# A Nanobody Interface on a Four-Helix Bundle

The nanobody covered a helical surface of a four-helix bundle copper-binding protein from Algoriphagus. This surface was rich in glutamate and aspartate, with a few hydrophobic and basic side chains among them. All structures and outcomes described here were computed predictions, not experimental measurements.

Target: MNTVNKITSSLIESCELCIDACVRCIDSCKGKPGMADCIKYCERCVDSCKDCIAANESSSLDRAVAMQHCVDACYNCAKECEKHEHDACIKCAEACRACIAECEMMLA

Starting nanobody: EVQLVESGGGVVQPGGSLRLSCVASRINPRLKLMAWYRQTPGNQRDWLATINRGGRTDYADSVKGRFTVSRDNAKNTVYLQMNSLRPEDTALYYCRDYVKNYWGQGTLVTVSS

In silico complex, binder last:
């Protein structure tokens, strides 16, 4: 695997881990009072990570925009999830911040 | 239209084993990020395990060490190997495609003596 493919694969894997953590966070938060913002931001984060994966698999023209949207969505999600001591929220925030780091590295 | 089909459920004694399969239709050429869930009546679906396209896995504490998720990309299939089954594992088991947000219809596992 050449260096470009390795970097792209790492980003895609990080987005996948972020989706997994956010989906599990949404599932844990449904029906609980005070968690509506957490659900909203996790949903937006999932959508942005899906777009980021798709852009990196198929076309470089949309990659930078998709990665920037993913950074913004993951940041908002992490910031909201960090307000809560729920294990799913803690793991979601950690995954979101790792995803931010991968996207920012590629955007630099 | 893409569908996920679970199979391999059945009745087994405590301590027994079952292997579940989740097959995607031919229209969905590739499984990407997949998870297994289970549901008992009156409760929401509980996450059990996740597997990504590269084969990396994660498990709920309640099943870690007993359940193993794996994939066969050539067959477009994800498996759940369930060992050391207990009565509390009795449930309807679902696979989920996180990217397409599809669920299968489920396969019933009953663990009873």

Numbering ran sequentially along each chain, without an antibody scheme, and every edit was made in the binder.

At the start, binder K32, R53, R56 and R96 formed salt bridges with target acids, while binder D58 paired with target R24. Binder L33 and Y98 lay against target I19, and binder T50 and N52 hydrogen-bonded to target D20 and E16, respectively. This design was the first lead, and each candidate was built on the current lead and compared with it.

## The loops facing the glutamates

N52R ranked worse than the starting design. The CDR2 asparagine had hydrogen-bonded to target E16, whereas the arginine variant could not be placed reliably on the target. Its charge suited an acidic surface, but the side chain may have been too long.

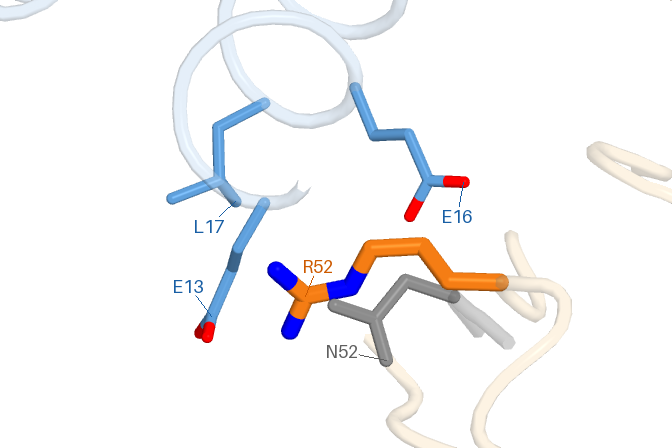
N52R beside target E13, E16 and L17, with the old side chain gray, the new one orange and target residues blue. In every panel, a dashed line is a polar contact in that particular model; the text goes by what most predictions agree on, which may be fewer bonds.

K32Y+L33F+R53P+Y98L underperformed in silico, with no dependable binding geometry. It removed the side chains that bridged to target E16 and E57, along with the tyrosine hydroxyl that bonded to target D20, and enlarged the residue against target I19. Any of these changes could have contributed.

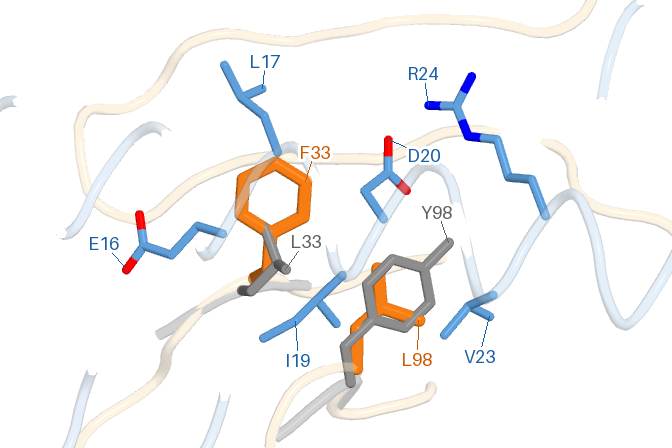
Y98L and L33F near target E16, I19, D20 and V23.

K32R+N52T ranked far better and became the current lead. In CDR1, R32 only grazed target E57, where lysine had made a salt bridge. In CDR2, T52 replaced the bond to target E16 with a hydrogen bond and packing at target E13. Binder L33 also gained packing against target D20, while binder R53 reached target I12 and added a backbone hydrogen bond with target E16. Compact threonine may have seated the loop better, although neither edit was tested alone.

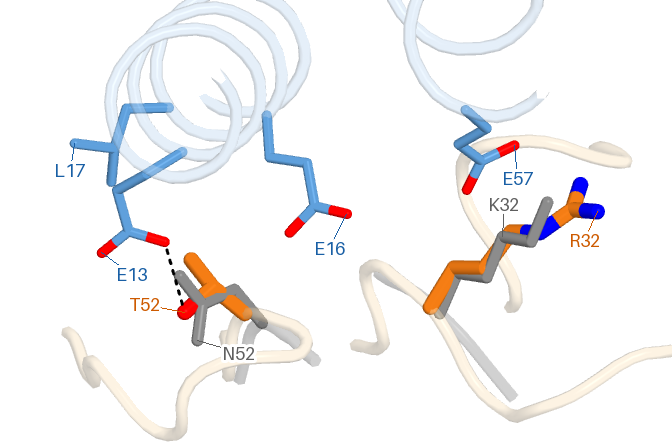
N52T and K32R with target E13, E16, L17 and E57.

## The middle of the helical face

R56L+Y98L left the ranking about the same and was not kept. Binder L56 retained arginine's packing against target E13 but lost target L17. In CDR3, L98 merely brushed target I19, D20 and V23, where tyrosine had packed and made a hydrogen bond, and binder R53 lost target I12. The contacts did not explain why these losses cost so little.

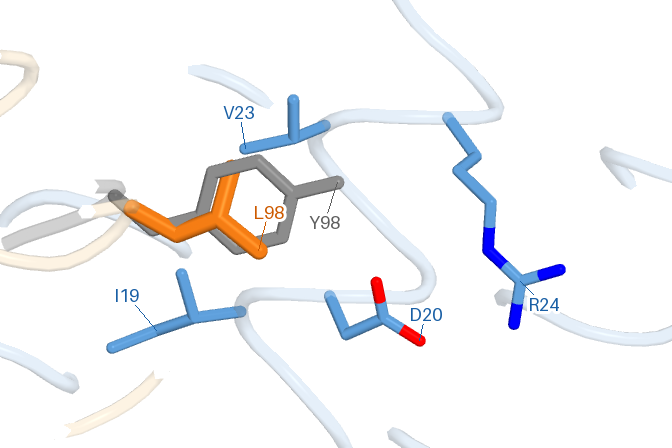
Y98L opposite target I19, D20, V23 and R24.

The predicted effect of T52K+R96D was strongly negative, and no reliable complex emerged. Lysine removed the hydroxyl facing target E13, while aspartate put a negative charge where CDR3 had formed a salt bridge with target D27. Crowding and repulsion were both plausible causes.

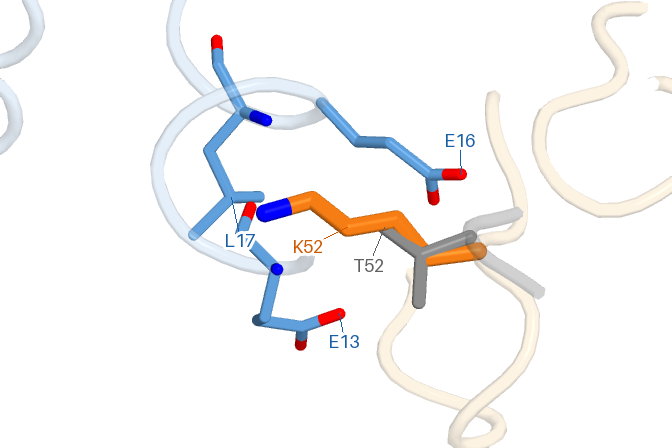
T52K overlaid on the earlier design's pose, near target E13, E16 and L17.

T50R+T52Y ranked far worse than the current lead. The two CDR2 threonines had packed against and hydrogen-bonded to target D20 and E13. Their replacements gave no trustworthy placement, suggesting that this close-fitting stretch lacked room for one or both larger side chains.

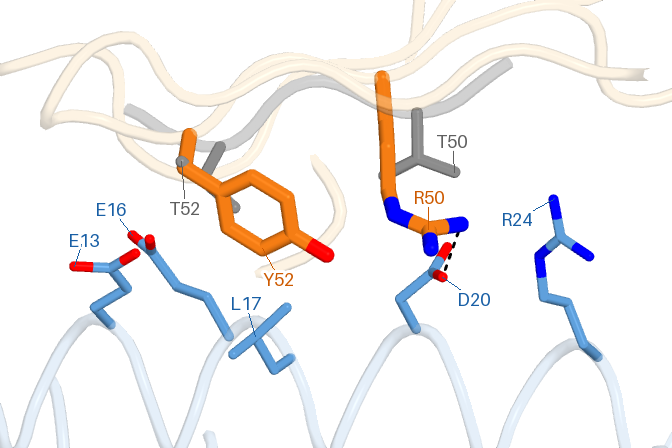
T52Y and T50R beside target E13, L17 and D20.

T50Y+T52D+R56P+R96E underperformed by a wide margin in silico, leaving the binding geometry unresolved. It replaced both threonines, the arginine lying on target E13 and L17, and the arginine paired with target D27. Two new acids near an acidic surface, a bulky ring and a backbone-restricting proline all offered possible explanations.

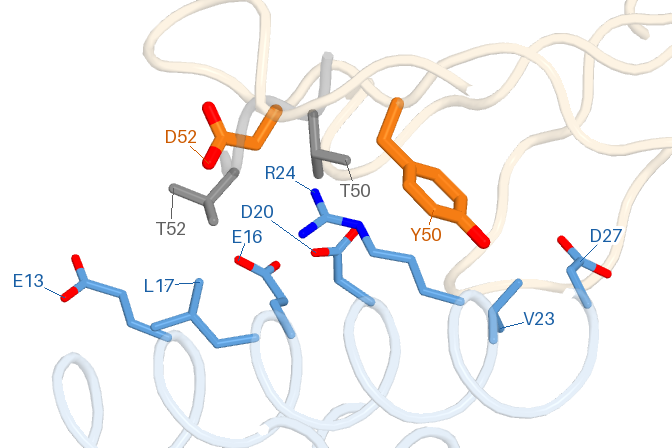
T52D and T50Y along target E13, E16, D20 and R24.

G54R+Y98L outperformed the current lead in silico and replaced it. Glycine in CDR2 had scarcely reached target E13, whereas R54 packed against it and hydrogen-bonded to the backbone of target S9. Binder L98 again gave up tyrosine's packing and its bond to target D20, and binder R53 again lost target I12. The added reach at position 54 was the likelier source of the gain, though it was not isolated.

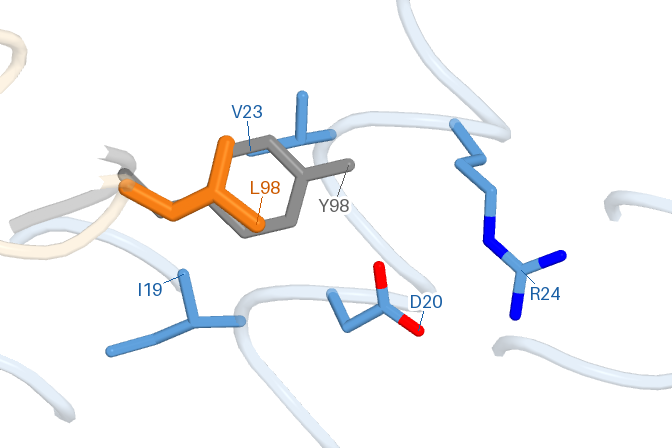
Y98L with target I19, D20, V23 and R24.

## The charged flanks and CDR3

For L33F+R53E+D58T+L98I, the predicted effect was large and negative. Binder L33 had rested on target E16, I19 and D20, binder R53 had bridged to target E16 and E57, and binder D58 to target R24, while binder L98 made only glancing contact. Without a reliable model of the new complex, lost charge pairs could not be distinguished from poor fit.

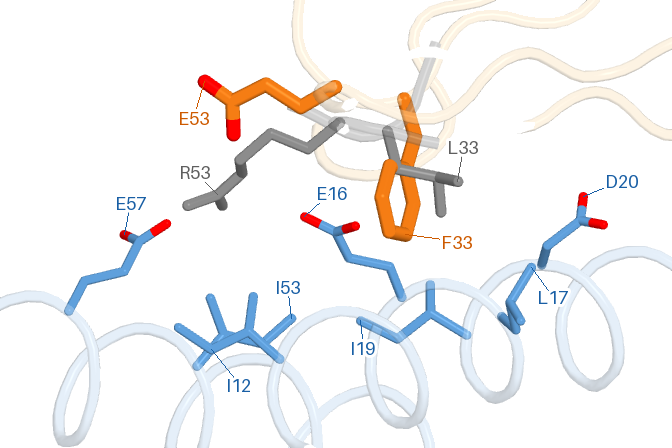
L33F and R53E among target E16, I19, D20 and E57.

R56A+D58W ranked far worse and could not be positioned with confidence. Alanine cut back the side chain covering target L17, and tryptophan replaced the salt-bridge partner of target R24. Removing an acid near target D20 might have eased repulsion, but any such benefit was apparently outweighed by bulk or lost contacts.

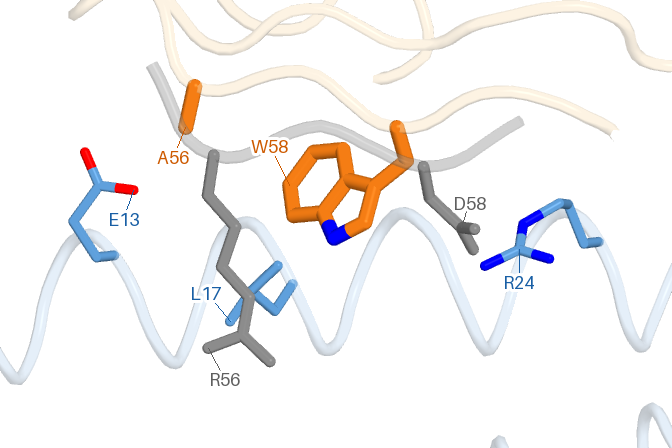
D58W and R56A near target E13, L17 and R24.

V99I had a positive predicted effect and was carried forward. Valine in CDR3 had only skimmed target I19 and K50, whereas I99 made a backbone hydrogen bond with target K50. An isoleucine side chain cannot form hydrogen bonds, so its extra carbon presumably helped by adjusting how the loop sat.

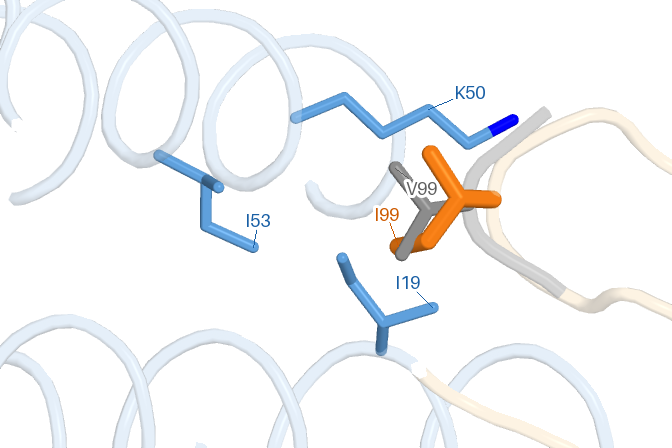
V99I beside target I19, K50 and I53.

L33Q+R53H+R54Q+L98Y underperformed heavily in silico. Binder Y98 recovered its packing on target I19, D20 and V23 and its hydrogen bonds, and binder Q54 kept the bond to the target S9 backbone but no longer packed there. Binder Q33 traded packing on target I19 for a bond to the target E16 backbone, while binder H53 lost the salt bridges to target E16 and E57. Restored tyrosine contacts evidently could not rescue this combination.

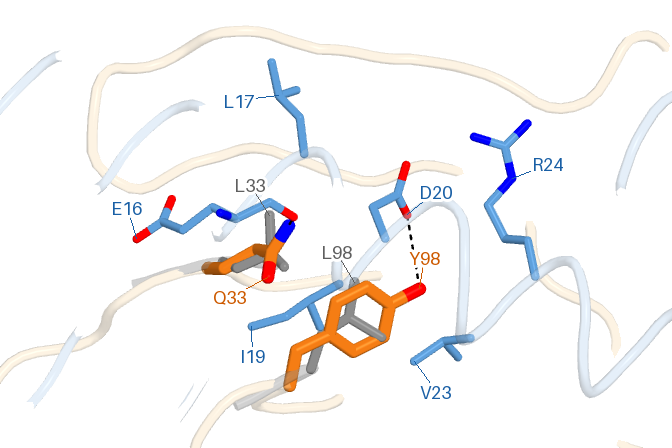
L98Y and L33Q facing target E16, I19, D20 and V23.

R53D+L98I ranked about level with the current lead, which stayed in place. Binder D53 kept the backbone hydrogen bond with target E16 but set a like charge beside target E16 and E57. Binder I98 packed on target V23, which leucine had hardly touched, and binder I99 gained packing on target K50. Either that packing offset the charge reversal, or arginine's salt bridges mattered less than their appearance suggested.

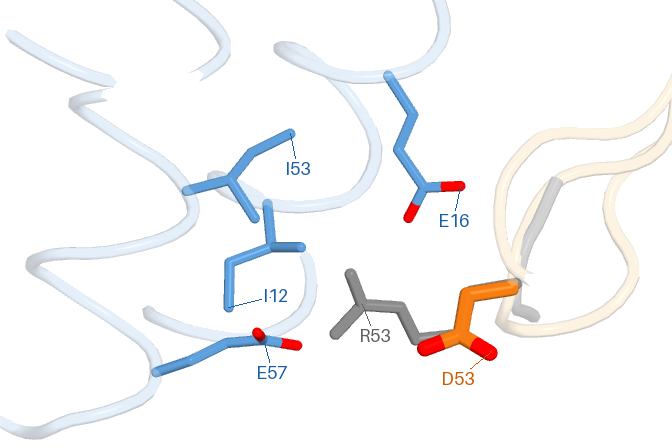
R53D near target I12, E16, I53 and E57.

## The CDR1 and CDR2 contacts

R32K+R54Y+D58N+N101D ranked better and became the current lead. Binder K32 kept the salt bridge to target E57 that R32 had by then formed. Binder Y54 hydrogen-bonded to target S9 and extended the packing on target S9 and E13 to I12. Binder N58 surrendered the salt bridge with target R24 but turned a like-charge approach to target D20 into a hydrogen bond. Binder position 101 made no steady contact before or after. Broader packing and reduced repulsion were plausible, inseparable contributors.

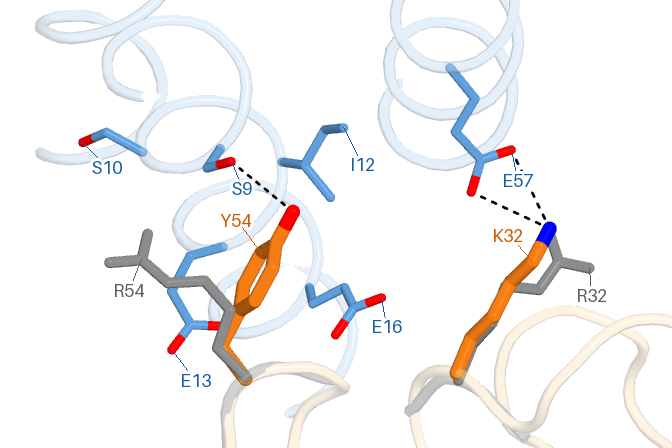
R54Y and R32K with target S9, I12, E13 and E57.

The predicted effect of K32N was roughly neutral, and lysine was retained. The shorter, uncharged asparagine lost the salt bridge and only grazed target E16 and E57. This single edit suggested that the bridge added little, as is common when charges remain accessible to water.

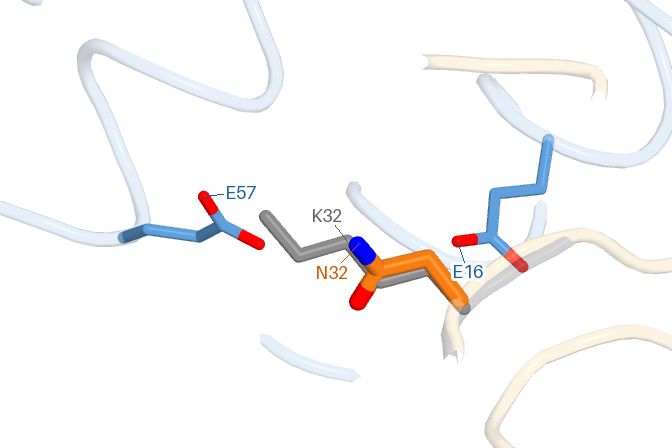
K32N opposite target E16 and E57.

L33H+T50H+R53K+R96M ranked far worse, with no credible arrangement on the target. Histidines replaced the leucine against target E16 and I19 and the threonine bonded to target D20. Lysine preserved the charge but changed the shape facing target I12, E16 and E57. Binder R96 by then only brushed target V23, so the other edits seemed likelier causes.

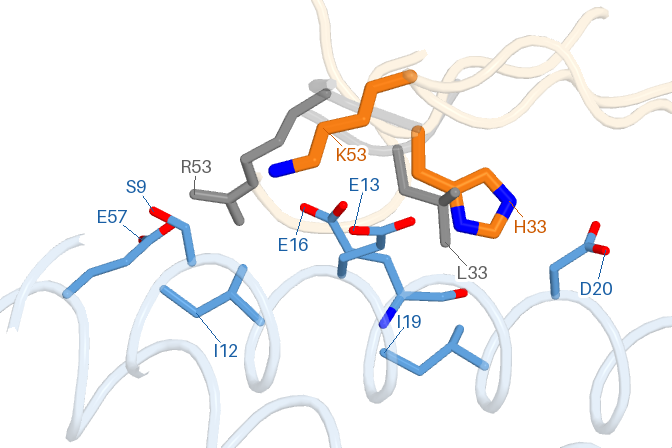
R53K and L33H among target I12, E16, I19 and E57.

## The whole interface

The best design was the candidate produced by R32K+R54Y+D58N+N101D. It ranked far better than the start and had a confidently predicted interface. With position 32 back at lysine, its net edits were N52T+G54Y+D58N+Y98L+V99I+N101D.

Final nanobody: EVQLVESGGGVVQPGGSLRLSCVASRINPRLKLMAWYRQTPGNQRDWLATITRYGRTNYADSVKGRFTVSRDNAKNTVYLQMNSLRPEDTALYYCRDLIKDYWGQGTLVTVSS

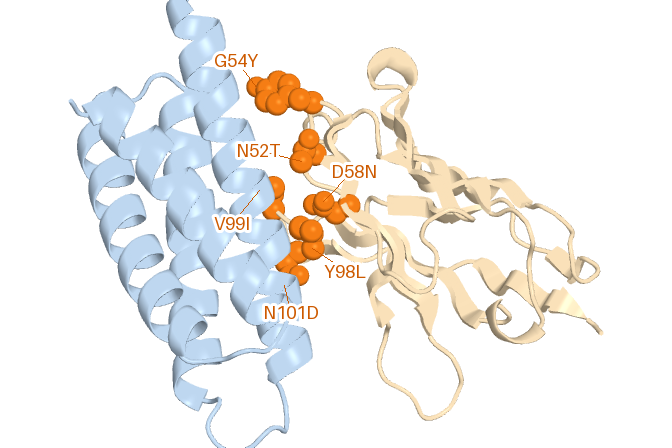
The final complex, with the target pale blue, the binder pale orange and side chains that differ from the start as orange spheres.

The predictions favored an interface carried mainly by CDR2: small hydroxyl-bearing threonines at binder positions 50 and 52 for target D20 and E13, tyrosine at 54 across target S9, I12 and E13, and a neutral amide at 58 beside target D20. Around these, binder L33 covered target I19, binder R53 lay on target I12 and E16, binder R56 on target L17, and framework W47 on target R24. Isoleucine at binder position 99, facing target K50, was the only gain traced to a single edit. Binder positions 32 and 98 were more permissive.

The predictions disfavored long or bulky side chains at binder position 52. They also disfavored combinations that enlarged binder position 50, replaced L33, put tryptophan at 58 or put an acid at 96, although individual blame remained uncertain. Despite the target's acidity, they appeared to reward close fit and well-placed hydrogen bonds more consistently than added positive charge.